Mutating an antibody Fv against a CARD domain-containing protein

The target was a CARD domain-containing protein from Clupeocephala.

Target sequence: SSVVPGQRQSDKGHFVDRNRKELIDRVSNVVPILDHLLQEKVLKDEQYDDAMAERTAQTKMRFLFSGPLKSAGVRGKDVLLSALKEYEPYLIEDLEEKEG

Starting Fv, with the heavy chain (HC) and light chain (LC) each numbered sequentially: VH: QVQLVQSGAEVKKPGASVKVSCKASGYTFTDYQIHWVRQAPGQGLEWMGNILPDSGYANYAEKFKNRVTMTRDTSISTAYMELSRLRSDDTAVYYCAREDPLIGLDYWGQGTLVTVSS VL: DIVMTQSPLSLPVTPGEPASISCRSSQNFSKGKSNRNIEWYLQKPGQSPQLLIYKASTRASGVPDRFSGSGSGTDFTLKISRVEAEDVGVYYCFQSLYNPKTFGQGTKVEIK

This is the structural model for those sequences.
Amino acid sequence: SSVVPGQRQSDKGHFVDRNRKELIDRVSNVVPILDHLLQEKVLKDEQYDDAMAERTAQTKMRFLFSGPLKSAGVRGKDVLLSALKEYEPYLIEDLEEKEG
Amino acid sequence: QVQLVQSGAEVKKPGASVKVSCKASGYTFTDYQIHWVRQAPGQGLEWMGNILPDSGYANYAEKFKNRVTMTRDTSISTAYMELSRLRSDDTAVYYCAREDPLIGLDYWGQGTLVTVSS
Amino acid sequence: DIVMTQSPLSLPVTPGEPASISCRSSQNFSKGKSNRNIEWYLQKPGQSPQLLIYKASTRASGVPDRFSGSGSGTDFTLKISRVEAEDVGVYYCFQSLYNPKTFGQGTKVEIK
């Protein structure tokens, strides 16, 4: 099904989706971010445990994007962005600058 | 057994660059981040930055971001820290340390003394 | 930058006596699991730092049980119940939650 024709409000998608590759490759402070997502109930306990079981920052972030974040909606992605701004402020500043 | 073995001491003049290596063994190199910490003579520990060996991305403390580059070569399990435009107050022992994300900086290299003098 | 302030900076101790080192942070670490990012390191004379305590209160592998860590929020404490000669060195608290990651100034423990 489609949205109303001719009423595309944005063609960019959410900031975290637009920057998926950069976030997977560059976020190093992943555990505090996962803690935040659990606190804000974006992740259930099982999802948090699965992400924590991934070996590296890169694989933890990839797990997040490949599963929990797909079903998190705009609210969940906003919570993720909030955590990124707190714990990865220079990365987010850089990505925002590159998007103009 | 986990080991981090660093390159030997260096003497440099102001304005030069130094590149310190940190060779890891006893674990899967790309599974753990490497941090760089320095210690000026008689002073405390100062975090400089870290590198994600799987992606190669590095984070730098703002104080060093214009002069430091952290890299790695996964084929030889080695991390590098290069500091440019050296000043006398860069004289320090430079350490690499491995981060276990559930524990902390659990293994440290032996340190590399870099002396900057005119 | 998060400032970690240690007290005292110098701590002469008689062998067998307890020692206590305070670390105060400029940022509150009481939300969620944020205290998991508080660690203590010991640097013995002529050696590299070694991890002593992580998650504010968990002893690293091989660390004797005379060492204990505690605290939350802005106040963290390392205690040595009975100081031994091998405990001489400089103790650093460390926060790894916020970049740049920051150490305290160090507390030099020595036998008097």

Every structure and effect described here came from computational prediction, and none was measured.

Trial 1. HC D31I and LC Y98N were made in the starting design, the initial reference. HC Asp31 had formed a salt bridge with target Arg55, while LC Tyr98 had hydrogen-bonded to target Glu86 and lain against Glu86 and Tyr87. Taken together, the mutations appeared to disfavor predicted binding strongly, and both were discarded. No reliable complex could be modelled. Losing a charge pair and an aromatic contact plausibly explained this, although the two costs could not be separated.

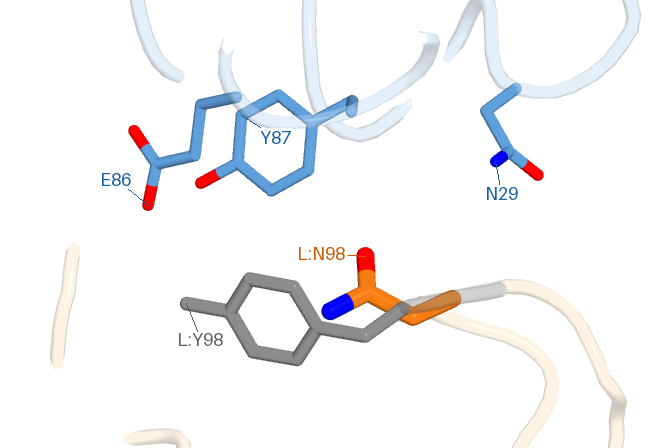
LC Y98N is shown with the old side chain in gray, the new one in orange, and target Asn29, Glu86 and Tyr87 in blue. Here and below, any dashes link polar atoms that lie close in one sampled model; the text goes by what most predictions agree on, which may be fewer bonds.

Trial 2. HC Q33H was paired with HC Y57Q. HC Gln33 had hydrogen-bonded to the backbone of target Ser28, and HC Tyr57 had both packed against and hydrogen-bonded to target Arg26. Predicted binding deteriorated sharply versus the reference, which was retained. The variant could not be placed on the target with confidence. Histidine may have lacked the geometry for the backbone bond, or glutamine may have been a poor substitute for a ring beside arginine.

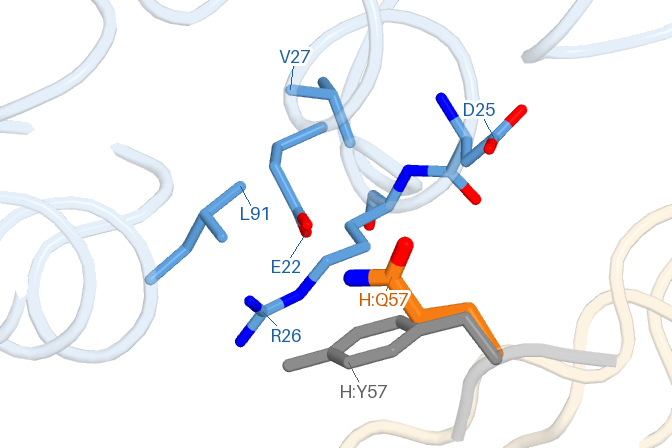
HC Y57Q is overlaid on the earlier pose near target Glu22, Asp25 and Arg26.

Trial 3. HC Q33N shortened by one carbon the side chain that had bonded to the backbone of target Ser28. With this mutation, the Fv was predicted to rank below the reference as a binder, so glutamine stayed. HC Asn33 only grazed Ser28. Since the amide group was conserved, the likely problem was insufficient reach.

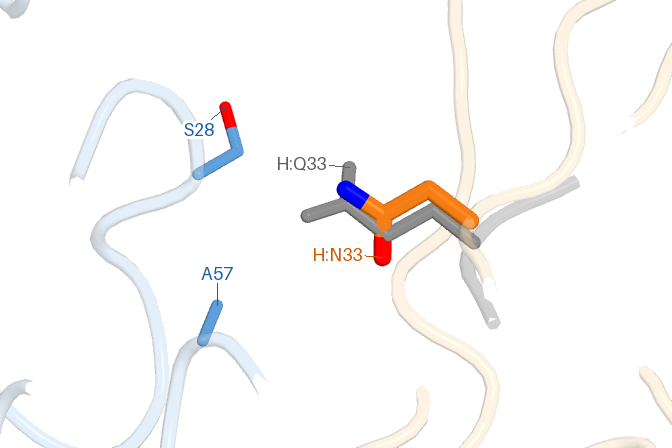
HC Q33N is shown with target Ser28 and Ala57.

Trial 4. HC Y57F removed the hydroxyl from the tyrosine that had hydrogen-bonded to and rested against target Arg26. The computed effect on binding was about neutral, and the reference stood. HC Phe57 kept the packing without the hydrogen bond, which suggested that the hydroxyl contributed little.

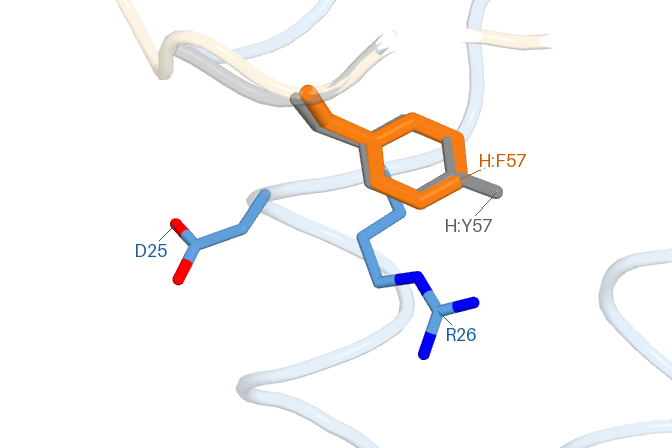
HC Y57F is shown beside target Asp25 and Arg26.

Trial 5. HC S55T added a methyl group to a serine that had contacted target Asp25 and hydrogen-bonded to its backbone. The mutation was predicted to leave the Fv a better binder, and this variant became the reference. HC Thr55 preserved both interactions and also reached target Gln58, which HC Asp54 ceased to pack against. Threonine probably helped by adding surface and restricting side-chain motion while keeping the hydroxyl.

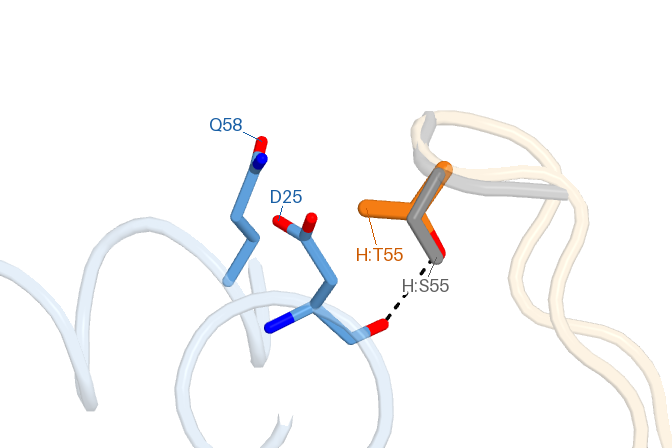
HC S55T is shown with target Asp25 and Gln58.

Trial 6. HC L52N replaced a leucine that had packed against target Ser28. Taken on its own, it appeared to disfavor modelled binding strongly and was dropped. No dependable binding mode emerged. The two side chains are similar in size, so polarity was the likelier cause: an amide in a sheltered position gives up water and may find no partner in return.

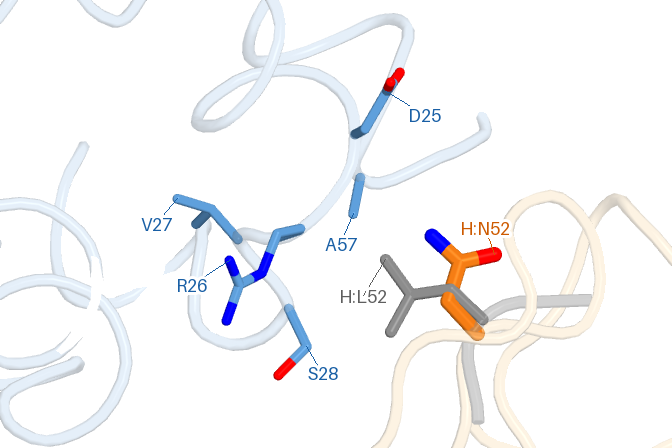
HC L52N is shown near target Arg26, Val27, Ser28 and Ala57.

Trial 7. LC S96D introduced a carboxylate where serine had made only marginal contact with target Asn29. Computed binding fell far below that of the reference, and serine was retained. The position of the Fv on the target became uncertain. The serine's slight contact did not explain so large a loss, though the site may have been unable to accommodate extra bulk or negative charge.

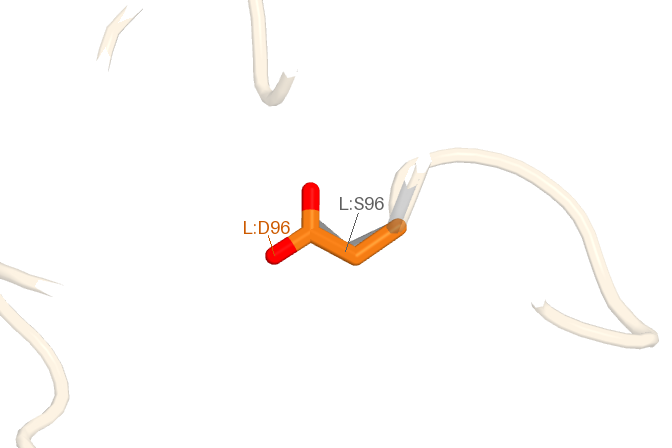
LC S96D is overlaid on the earlier pose, with no target residue near enough to draw.

Trial 8. LC K101H exchanged a lysine that had just brushed target Asn29. With histidine, the Fv was expected to rank below the reference as a binder, and the mutation was set aside. The Fv docked differently, and LC His101 had no consistent target contact. The length or charge of lysine may have helped to support the original arrangement.

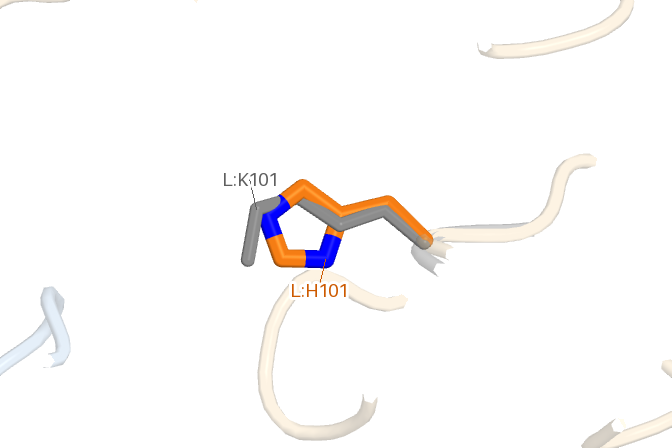
LC K101H is shown with the old binder overlaid on the new pose and no target residue near enough to draw.

Trial 9. HC Y57W was combined with LC K31R. In the reference, HC Tyr57 lay against target Asp25 and Arg26, and LC Lys31 formed a salt bridge with target Glu86. The predicted effect on binding was strongly negative, and neither mutation was kept. No trustworthy pose was obtained. Both substitutions conserved chemical class but enlarged the side chain, so crowding at either site was possible.

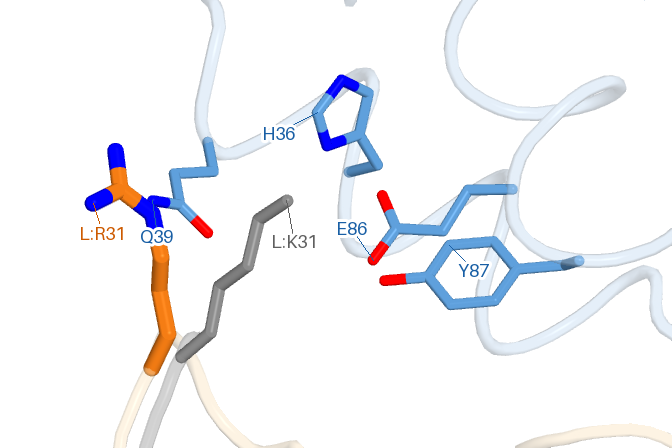
LC K31R is overlaid on the earlier pose near target His36, Gln39, Glu86 and Tyr87.

Trial 10. HC D54E lengthened an aspartate that had packed against and hydrogen-bonded to target Thr56. Against the reference, it was predicted to leave binding essentially unchanged, and it was not adopted. HC Glu54 only skimmed target Thr56 and Gln58, while LC Lys101 gained a hydrogen bond to target Asn29. Either the Thr56 interaction mattered little or the new bond offset its loss.

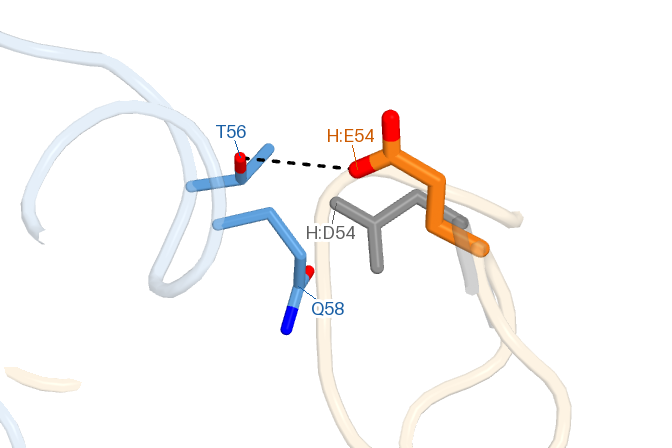
HC D54E is shown with target Thr56 and Gln58.

Trial 11. LC N37Y replaced an asparagine that had scarcely reached target Pro32. By itself, the mutation appeared to favor predicted binding, and it joined HC S55T in the reference. LC Tyr37 packed against Pro32 and hydrogen-bonded to target Asp35, and LC Lys101 gained a hydrogen bond to target Asn29. Meanwhile, LC Lys33 lost a hydrogen bond to target Tyr48, and LC Arg36 lost its packing with target Val31. Aromatic rings pair well with proline, and that contact, together with a hydroxyl donating to the carboxylate, probably outweighed the losses.

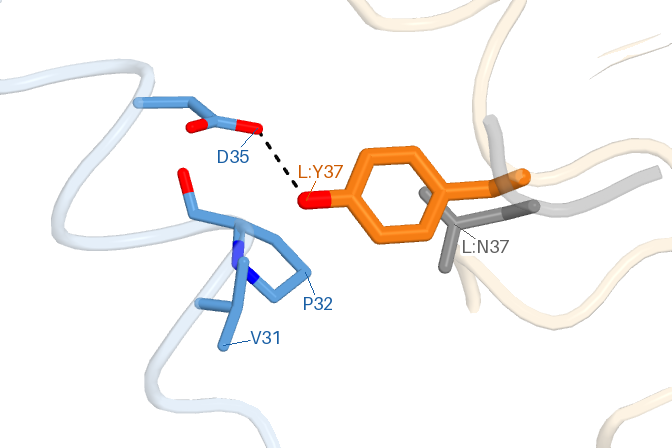
LC N37Y is shown with target Val31, Pro32 and Asp35.

Trial 12. HC N50H and LC G32E were introduced together. HC Asn50 had lightly touched target Ser28, and the backbone of LC Gly32 had hydrogen-bonded to target Gln39. Modelled binding deteriorated versus the reference, and the pair was rejected. HC His50 packed against and hydrogen-bonded to Ser28, and LC Tyr37 gained contact with target Val31, but LC Glu32 lost the bond to Gln39. The loop may have needed the flexibility of glycine, although a cost from histidine could not be excluded.

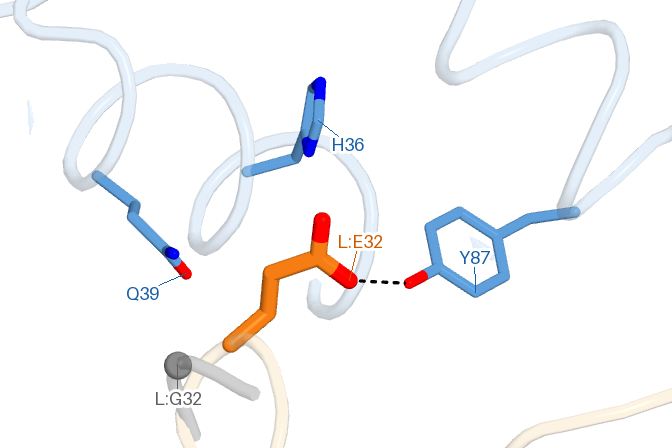
LC G32E is shown near target His36, Gln39 and Tyr87.

Trial 13. HC Y57W was paired with LC Y98N. HC Tyr57 had rested on target Asp25 and Arg26, and LC Tyr98 on target Glu86 and Tyr87, with a hydrogen bond to Glu86. With both mutations, the Fv ranked below the reference in predicted binding, and the tyrosines stayed. HC Trp57 kept the same partners. LC Asn98 still touched Tyr87 and bonded to the Glu86 backbone, but no longer packed against Glu86. That smaller footprint was a plausible cause, though the trial did not isolate it.

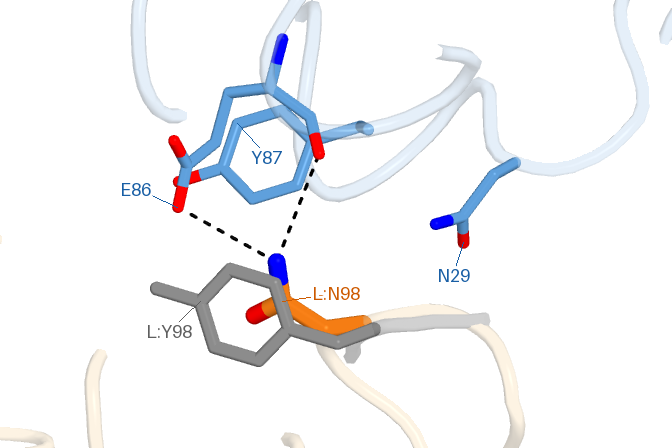
LC Y98N is shown with target Asn29, Glu86 and Tyr87.

Trial 14. LC Y37D replaced the tyrosine that had covered target Pro32 and hydrogen-bonded to target Asp35. The computed effect on binding was negative, so the reference was unchanged. LC Asp37 hardly contacted Pro32 and made no bond to Asp35, although LC Arg36 regained its packing with target Val31. The likely penalties were the missing ring and a negative charge near the target's own carboxylate.

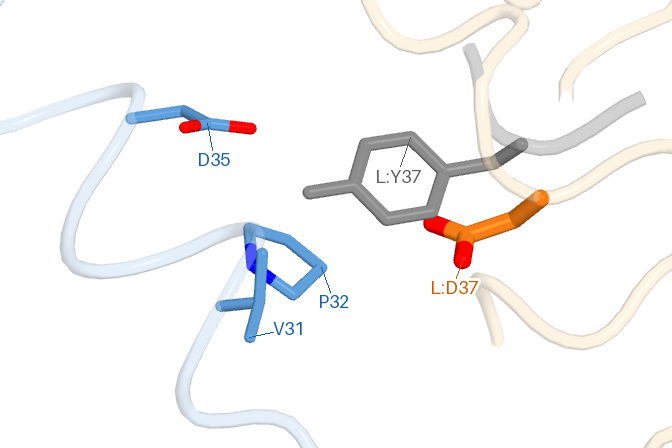
LC Y37D is shown with target Val31, Pro32 and Asp35.

Trial 15. HC Y57I was combined with LC L97I. HC Tyr57 had contacted target Asp25 and Arg26, while LC Leu97 had packed against target Pro32 and Tyr87 and bonded through its backbone to target Asn29. The pair was predicted to leave the Fv a much poorer binder than the reference and was discarded. HC Ile57 kept Arg26 but lost Asp25, LC Ile97 retained the leucine's contacts, and LC Tyr37 gained target Val31. These modest changes did not fully explain the loss. Removal of the ring, or a poor fit of beta-branched isoleucine at either site, may have contributed.

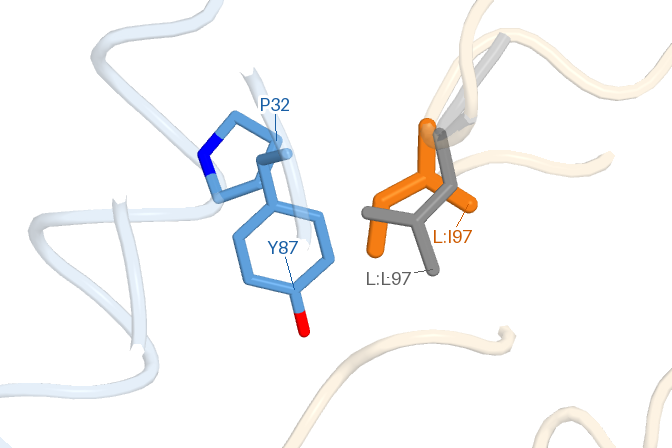
LC L97I is shown with target Pro32 and Tyr87.

Trial 16. HC P101L and LC K33Y were made together. HC Pro101 had only grazed target Val31, and LC Lys33 had lain against target Asp35. Taken together, they appeared to favor predicted binding, and both entered the reference. HC Leu101 packed against target Thr56 and Lys60, and LC Tyr33 against target Asp35 and Leu38. HC Gln33 gained packing with target Ser28, as did LC Tyr37 with Val31. Hydrogen bonds from HC Asp54, LC Gly32 and LC Lys101 to target Thr56, Gln39 and Asn29, respectively, disappeared. Broader nonpolar contact probably outweighed those bonds, but neither mutation could be credited alone.

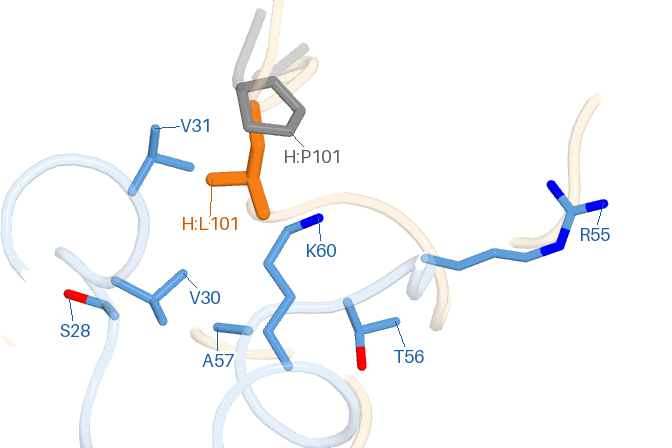
HC P101L is shown near target Val31, Arg55, Thr56 and Lys60.

Trial 17. LC K101F put an aromatic ring in place of the lysine, which in this reference made only glancing contact with target Asn29. Predicted binding deteriorated greatly, and lysine was retained. No well-defined complex was obtained. Together with the histidine of trial 8, this suggested that the position suited a flexible, positively charged side chain better than a ring.

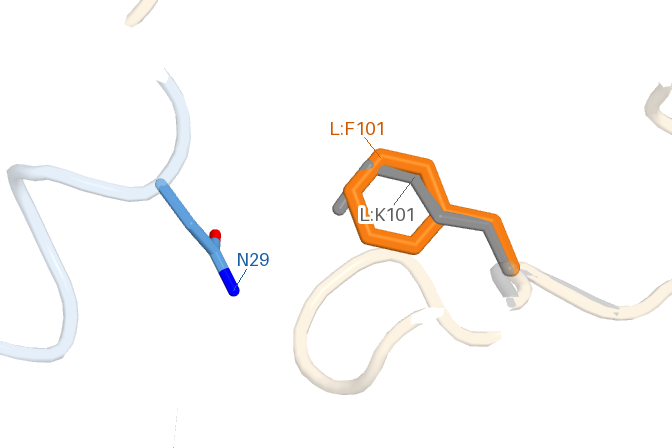
LC K101F is overlaid on the earlier pose beside target Asn29.

Trial 18. LC Y37D was made in the updated reference, where LC Tyr37 packed against target Val31 and Pro32 and hydrogen-bonded to target Asp35. With aspartate, the Fv was predicted to rank far below the reference as a binder, and tyrosine stayed. The variant could not be positioned reliably. As in trial 14, lost packing and charge repulsion were likely causes. The larger penalty may have reflected the tyrosine's wider contact, or the absence of LC Lys33 to offset the negative charge.

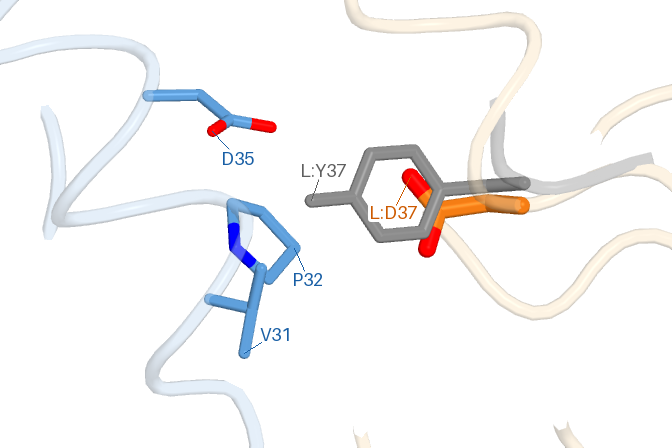
LC Y37D is overlaid on the earlier pose near target Val31, Pro32 and Asp35.

The best design was that of trial 16, carrying HC S55T, HC P101L, LC K33Y and LC N37Y. It was predicted to bind far better than the starting Fv, and its interface was modelled with confidence.

Final sequences: VH: QVQLVQSGAEVKKPGASVKVSCKASGYTFTDYQIHWVRQAPGQGLEWMGNILPDTGYANYAEKFKNRVTMTRDTSISTAYMELSRLRSDDTAVYYCAREDLLIGLDYWGQGTLVTVSS VL: DIVMTQSPLSLPVTPGEPASISCRSSQNFSKGYSNRYIEWYLQKPGQSPQLLIYKASTRASGVPDRFSGSGSGTDFTLKISRVEAEDVGVYYCFQSLYNPKTFGQGTKVEIK

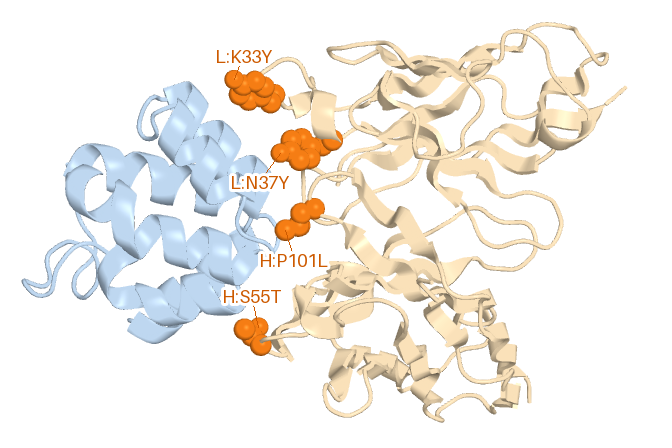
The whole final complex is shown with the target in pale blue, the binder in pale orange and the side chains that differ from the start as orange spheres.

The predictions favored a binder that extended its packing while keeping its hydrogen bonds to the target backbone. Around target Asp25, Arg26 and Ser28, this meant an amide with the reach of glutamine at HC 33, a nonpolar leucine at HC 52, threonine at HC 55, and tyrosine or phenylalanine at HC 57. Target Val31, Pro32 and Asp35 were best served by a ring bearing a hydrogen-bond donor, as in LC Tyr37. HC Leu101 and LC Tyr33, tested only as a pair, added packing against target Thr56, Lys60 and Leu38. Near target Glu86 and Tyr87, the favored design kept the positive charge of LC Lys31, the nonpolar LC Leu97 and the aromatic LC Tyr98, though none was varied alone. HC Asn59 and LC Arg36 supplied further polar contacts but were never mutated.

The predictions disfavored aspartate at LC 37 or LC 96, asparagine at HC 33 or HC 52, and histidine or phenylalanine in place of LC Lys101. Sparse contact with the target did not mean that a position was free to change: it left room for improvement at LC 37, but every substitution tried at LC 96 and LC 101 weakened predicted binding.